A phenylalanine near the amino terminus of the target, a phage head-tail adapter protein from Hyphomicrobiales, lay in a largely nonpolar helical stretch of the binding site. The rest of the site included strands, loops and several charged side chains. The starting design was a 71-residue minibinder with three helices. All structures and outcomes described here were computed, and none was measured.

Target sequence: MTARVFAPLPRILTRTFRETAPAVWLRHRDDGSTASDELVVRFHQATEEVDADGFVQQSGKPTAVCAKADALRLEPSRASGKAEAIFRNDGRDELIIDGRSYDVESCSHDGYGLLTLKLIG

Starting binder: HNEEEEEKLKIIEELIEEFFEKAKELEKKGMPPEKAIEYALFEFLYKVMAKGLMKYRREILKLLLEEAENQ

Structure prediction before any mutation:
């Protein structure tokens, strides 16, 4: 048994523990009811980057990463669709992170079971 | 002695063992190492949160790093 699978572990652990936040996934259903569940996300706010001219810029949109399996455990009915549709982009799925509410703009899948959500908030 | 904290630590250690087993399983199935670790870590952290143990995240990180050296 080689330890190769764990060579990147210290970096990934440090980043993940630094960036992980509890989130509340709020779902509005067609019948007017709502569902609310806790979800672990790796949350990346828009960050400041220094561009080629030396000016500080905000980069991109906020993003959240979560496990597809966690989302499907909380909302099994979405297992029948594409992974990219697990979080809806029509305002009926919200993430509440650090007391702020975000709508989902898009959901992408890395092919291995992690979902990346671009957020609006 | 705090028996509740000792029991919580045992639960954390069991979850850590499960994390490493999952990461190894995923890598053996062809997942790239960084993805296997990250995916297994999300499953691990969800279980930690579900058991109300996120307040120990600093201690959990230290234990994970220690166990990683033994792998």
């Amino acid at each position: 048994m080689t330890a190769r699978v764990f060579a990147p572990l210290p970096r990934i652990l440090t980043r993940t523990f630094r960036e992980t936040a509890p989130a509340v996934w709020l779902r509005h259903r067609d019948d007017g009811s709502t569902a609310s569940d806790e979800l672990v996300v790796r949350f990346h706010q828009a960050t400041e980057e220094v561009d080629a001219d030396g000016f500080v810029q905000q980069s991109g949109k906020p993003t959240a990463v979560c496990a597809k399996a966690d989302a499907l455990r909380l909302e099994p009915s979405r297992a029948s669709g594409k992974a990219e549709a697990i979080f809806r982009n029509d305002g009926r799925d919200e993430l509440i992170i650090d007391g702020r509410s975000y709508d989902v703009e898009s959901c992408s899948h890395d092919g291995y079971g992690l979902l990346t959500l671009k957020l609006i908030g | 002695h705090n028996e509740e904290e000792e029991e919580k630590l045992k639960i954390i250690e069991e979850l850590i063992e499960e994390f490493f087993e999952k990461a190894k399983e995923l890598e053996k199935k062809g997942m790239p190492p960084e993805k296997a670790i990250e995916y297994a870590l999300f499953e691990f952290l969800y279980k930690v949160m579900a058991k109300g143990l996120m307040k120990y995240r600093r201690e959990i990180l230290k234990l994970l790093l220690e166990e990683a050296e033994n792998q």

After L65M, the binder showed a predicted gain in affinity over the starting design. Met65, in helix 3, lay against target Pro10 and Leu13 just as leucine had. The contacts did not explain the gain, although the flexible side chain may have fitted that nonpolar patch better. This mutant became the running best.

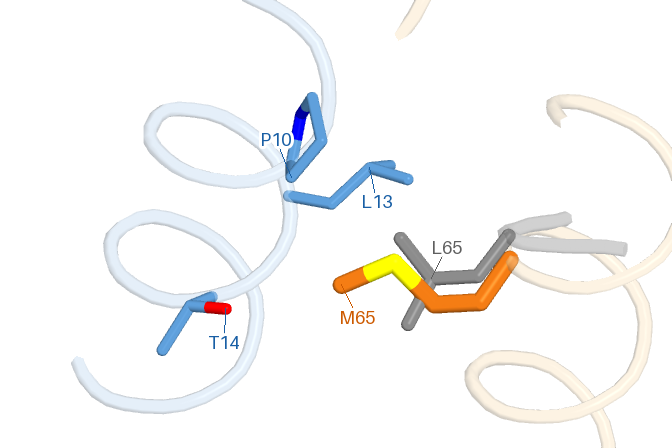
L65M beside target Pro10, Leu13 and Thr14, with the old side chain gray, the new one orange and target residues blue. Each close-up shows one of several predicted models, with close polar atoms joined by dashes; a bond that most other predictions lack is treated as absent in the text.

Carrying F19I/P32V/L61M, the modelled complex appeared far less stable than the running best. In helix 1, Ile19 lost target Leu9, while Val32 in the following loop only grazed target Tyr112. Met61, in helix 3, exchanged target Leu13 for Thr14. Binder Phe20, Ala23 and Lys24 also left target Phe6, suggesting that the combination loosened helix 1.

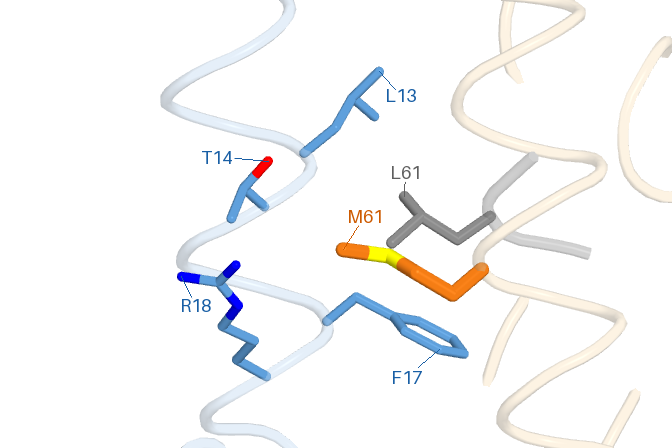
L61M with target Leu13, Thr14, Phe17 and Arg18.

The K62E mutant was predicted to bind about as tightly as the running best. Neither side chain at this helix 3 position made lasting contact with the target, which probably explained why the charge reversal was tolerated. It was not retained.

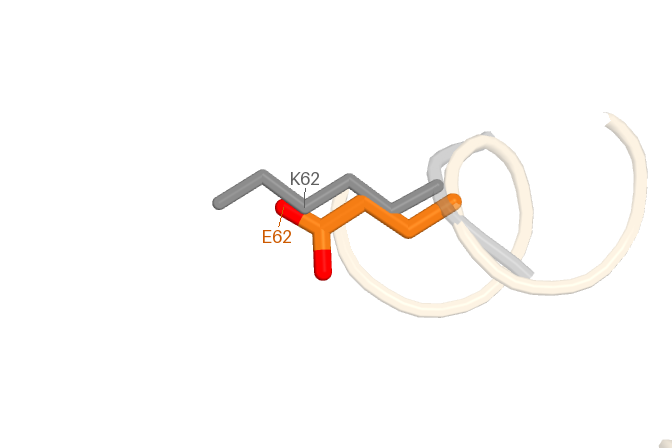
K62E, with no target residue near enough to be drawn.

Benchmarked against the running best, K24M/R57F ranked far lower for predicted binding. Met24 preserved the contact with target Phe6. In helix 3, Arg57 had hydrogen-bonded to the backbone of target Phe17 and Thr20 and to the Thr20 side chain; phenylalanine still touched Phe17 but could form none of these bonds. Binder Leu61 also lost target Leu13. The missing bonds were a plausible cause, though neither replacement was tested alone.

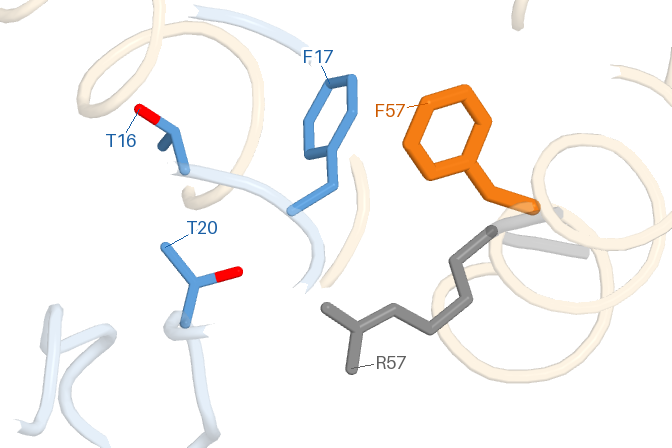
R57F near target Thr16, Phe17 and Thr20.

After E27Y/Y39L/M49N, computed affinity rose above that of the running best. Tyr27, in helix 1, stayed on target Val5. In helix 2, Leu39 reached target Tyr112 and Leu114 as well as Gly113, which tyrosine had touched. Asn49 gave up methionine's contact with target Leu39 but hydrogen-bonded to target Glu38. Either the broader packing or the new polar pairing could have helped, and all three replacements were carried forward.

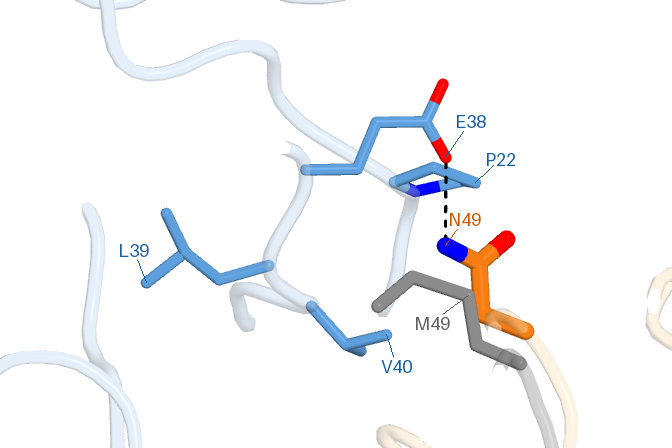
M49N among target Pro22, Glu38, Leu39 and Val40.

With L45F, the predicted complex appeared less stable than the running best. Leu45, in helix 2, had spanned target Phe17, Thr20 and Val40. The ring reached Thr16 instead of Val40, and binder Arg57 lost a hydrogen bond to target Thr20. In these surroundings, the larger side chain seemed to sit poorly.

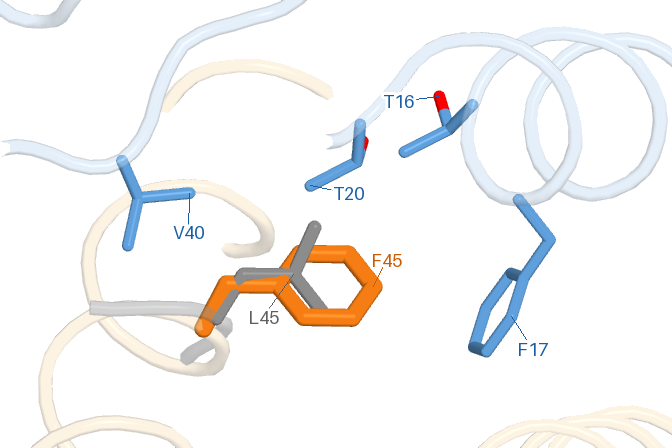
L45F with target Thr16, Phe17, Thr20 and Val40.

The I37V mutant was expected to bind about as tightly as the running best. The shorter helix 2 side chain kept target Leu9 and Ile12 and traded Phe6 and Pro8 for Val5. Binder Leu41 gained target Ile12, perhaps compensating. Isoleucine was kept.

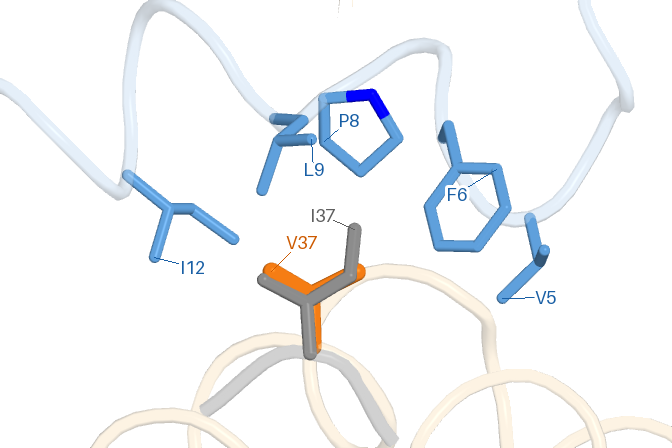
I37V beside target Val5, Phe6, Pro8, Leu9 and Ile12.

Against the running best, I37V/L45T/M65K ranked far lower for computed binding. The binder shifted on the target, leaving Val37 and Lys65 without stable contacts and Thr45 touching only target Val40. Helix 1 lost contacts with target Phe6 and Leu9. Because I37V alone had been tolerated, the polar replacements at nonpolar contacts, or their combination with it, were the likelier cause.

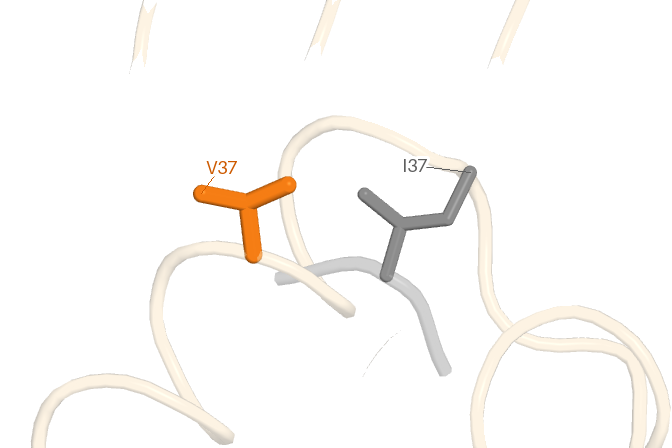
I37V with the old binder overlaid on the new pose and no target residue close enough to be drawn.

After P33S/E38D/L61V, the binder lost predicted affinity relative to the running best. In helix 2, Asp38 preserved the salt bridges to target Arg15 and Arg42, but Ser33 lost target Pro8. Val61 no longer reached target Leu13, and binder Leu45 left target Thr20 and Val40. Reduced packing therefore seemed a better explanation than disrupted charge pairing.

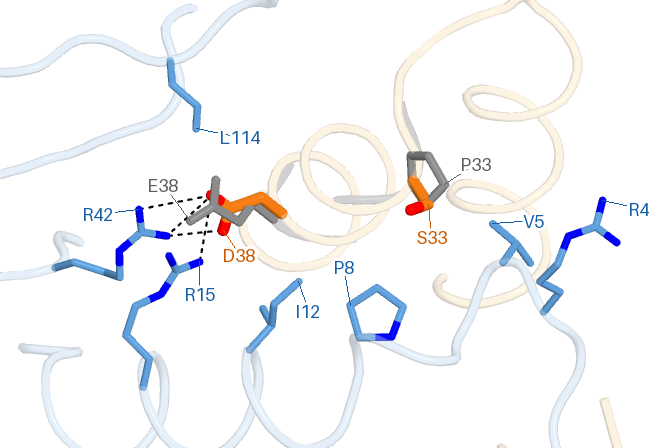
P33S/E38D with target Val5, Pro8, Arg15, Arg42 and Leu114 among the residues drawn.

Carrying L45E/A68K/Q71Y, the modelled complex appeared less stable than the running best. Glu45 formed a salt bridge with target Arg42 but left Phe17 and Thr20. Near the binder's carboxyl terminus, Lys68 rested on target Leu9 and Pro10, where alanine had only brushed Leu9, and Tyr71 stayed on target Phe6. The cost of burying charge may have outweighed the new contacts.

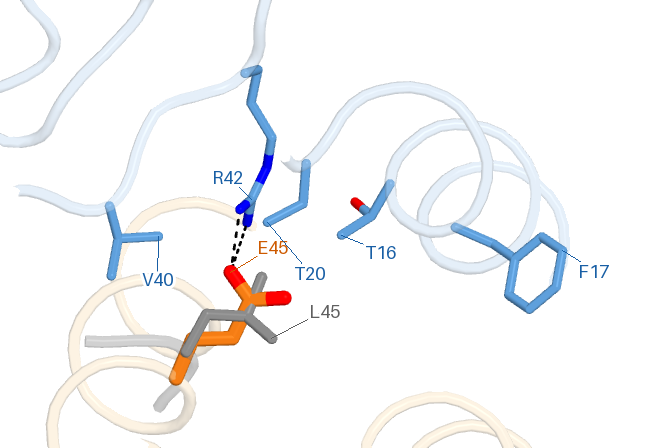
L45E near target Thr16, Phe17, Thr20, Val40 and Arg42.

The F20M/M65V mutant was predicted to bind far less tightly than the running best. Met20 kept target Phe6 but lost Leu9, while Val65 lost target Pro10 and scarcely reached Leu13. Both replacements were nonpolar, which suggested that this surface also required sufficient size and reach.

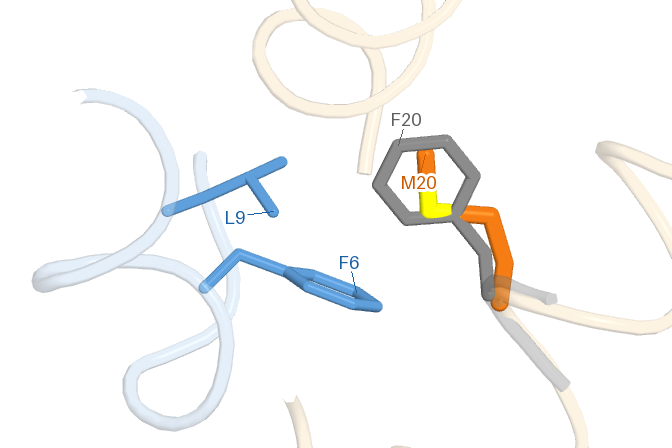
F20M beside target Phe6 and Leu9.

Compared with the running best, Q71F ranked about equally for predicted binding. The terminal residue left target Phe6 and only skimmed Thr2. Binder Tyr27 and Pro33 gained target Phe6 as binder Phe20 lost it, so the rearrangements may have cancelled out. Glutamine was retained.

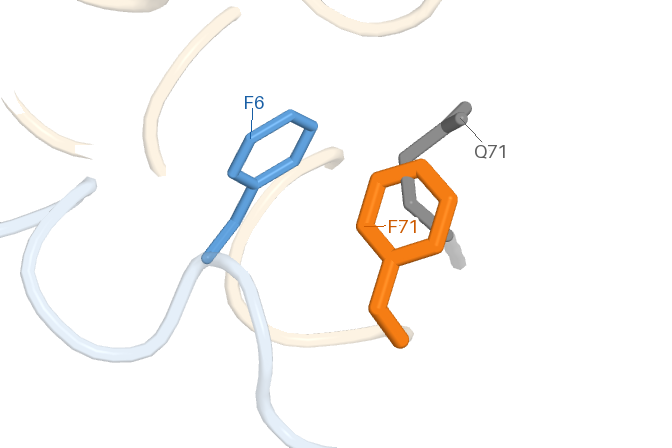
Q71F with target Phe6.

After L45F/Y46N, the binder gained predicted affinity over the running best. In helix 2, Tyr46 had rested on target Leu39, Asp70 and Arg73; Asn46 instead hydrogen-bonded to target Asp70 and the Val40 backbone. Phe45 now touched both target Thr20 and Val40. Since L45F alone had been unfavorable, Y46N accounted for the reversal, possibly by adding polar bonds and making room for the ring. It was not tested without Phe45, and both replacements were carried forward.

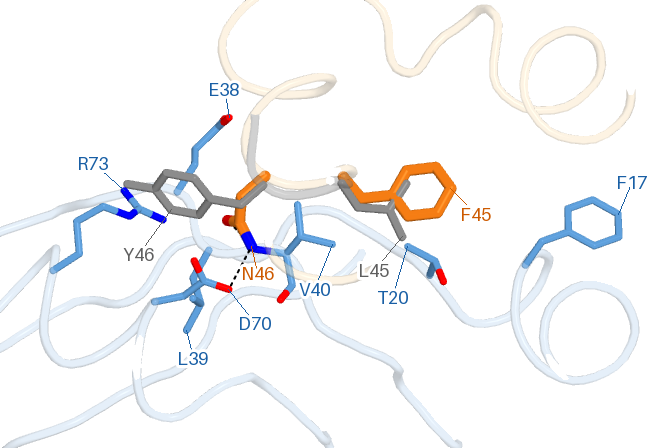
L45F/Y46N among target Phe17, Thr20, Glu38, Leu39, Val40, Asp70 and Arg73.

With F42L, the computed complex appeared about as stable as the running best. Leucine at this helix 2 position kept target Val41, Val65 and Cys66 but lost Val40, Arg42, Ala67 and Leu114. Binder Leu39 picked up target Ala67, and binder Arg57 bonded to the backbone of target Thr16, possibly offsetting the losses. Phenylalanine was kept.

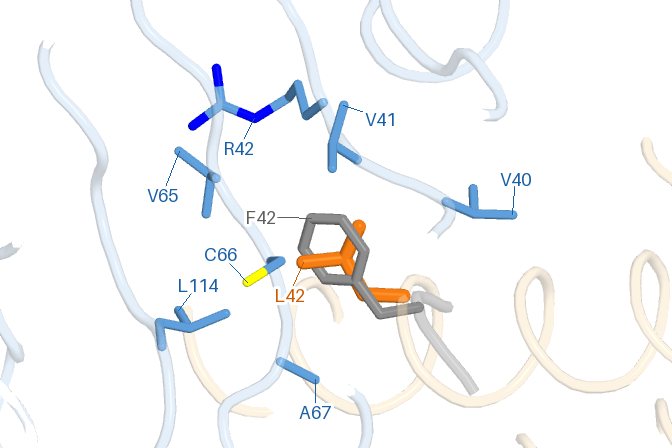
F42L with target Val40, Val41, Arg42, Val65, Cys66, Ala67 and Leu114.

The L39F/L61Q/M65Y mutant was expected to bind far less tightly than the running best. Phe39 made only glancing contact where leucine had sat against target Gly113 and Leu114, and polar Gln61 lost target Leu13. Tyr65 kept methionine's partners and added a hydrogen bond to target Thr14. Poorer nonpolar fit was a plausible cause, but no single replacement could be blamed.

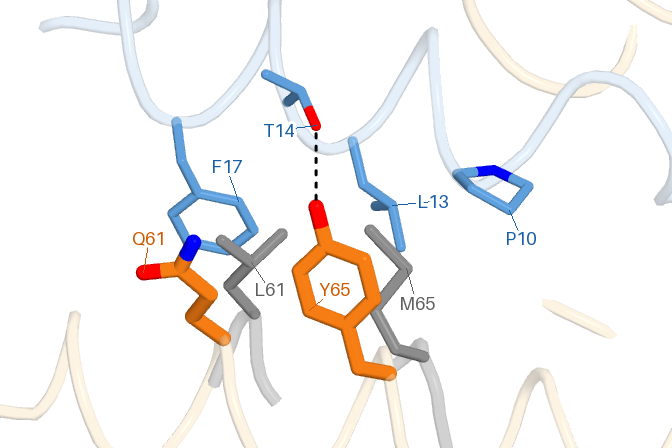
L61Q/M65Y near target Pro10, Leu13, Thr14 and Phe17.

Benchmarked against the running best, I37W/L61A/N70F ranked far lower for modelled binding. Trp37 hydrogen-bonded to the backbone of target Val5 but lost Pro8, and helix 1 lost contacts with target Phe6 and Leu9, perhaps through crowding. Ala61 fell short of target Leu13, and Phe70 lost asparagine's faint contact with target Met1.

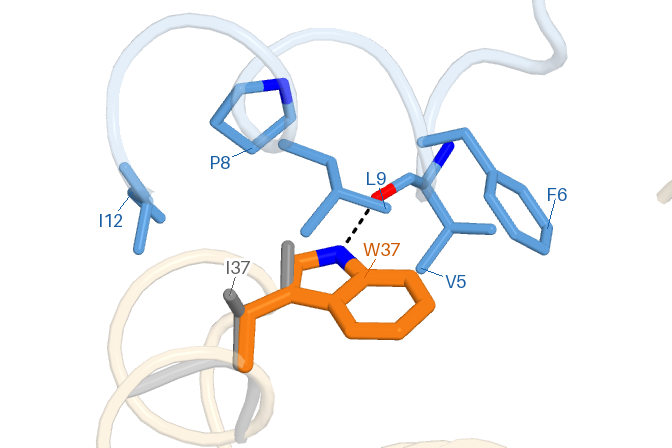
I37W beside target Val5, Phe6, Pro8, Leu9 and Ile12.

The best design overall carried E27Y/Y39L/L45F/Y46N/M49N/L65M. It ranked far above the starting design for predicted binding, and its interface was modelled with confidence.

Final binder: HNEEEEEKLKIIEELIEEFFEKAKELYKKGMPPEKAIELALFEFFNKVNAKGLMKYRREILKLLMEEAENQ

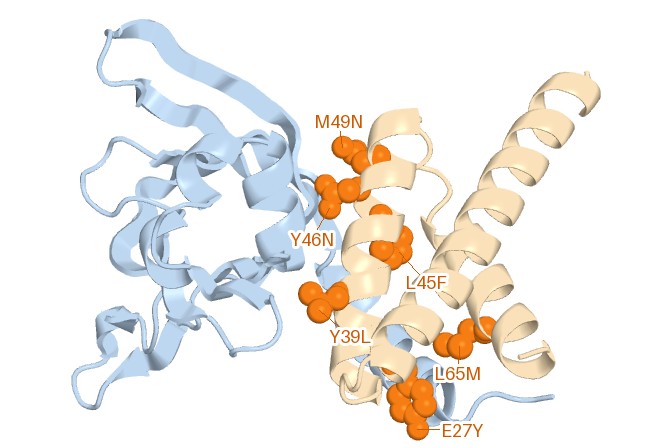
The final complex, with the target pale blue, the binder pale orange and side chains that differ from the start as orange spheres.

The predictions favored close nonpolar coverage of the target's helical stretch: binder Phe19, Phe20 and isoleucine or valine at 37 around target Phe6 and Leu9, with binder Leu61 and Met65 on target Leu13. Along binder helix 2, they favored leucine at 39 as part of a combination, accepted phenylalanine or leucine at 42, and preferred a nonpolar residue at 45 touching both target Thr20 and Val40, which phenylalanine achieved only beside Asn46. The favored design placed polar groups where they had partners: binder Asn46 at target Asp70, binder Asn49 at target Glu38, and binder Arg57 at the target backbone. It also kept salt bridges from binder Glu34, Lys35 and Glu38 to target Arg11, Asp110 and Arg42, respectively.

The predictions disfavored mutants that replaced binder Leu61 or Arg57, shrank Phe19 or Phe20, made position 45 polar, put tryptophan at 37, or put valine, lysine or tyrosine at 65. Each of these warnings came from combined replacements, so the individual costs remained uncertain.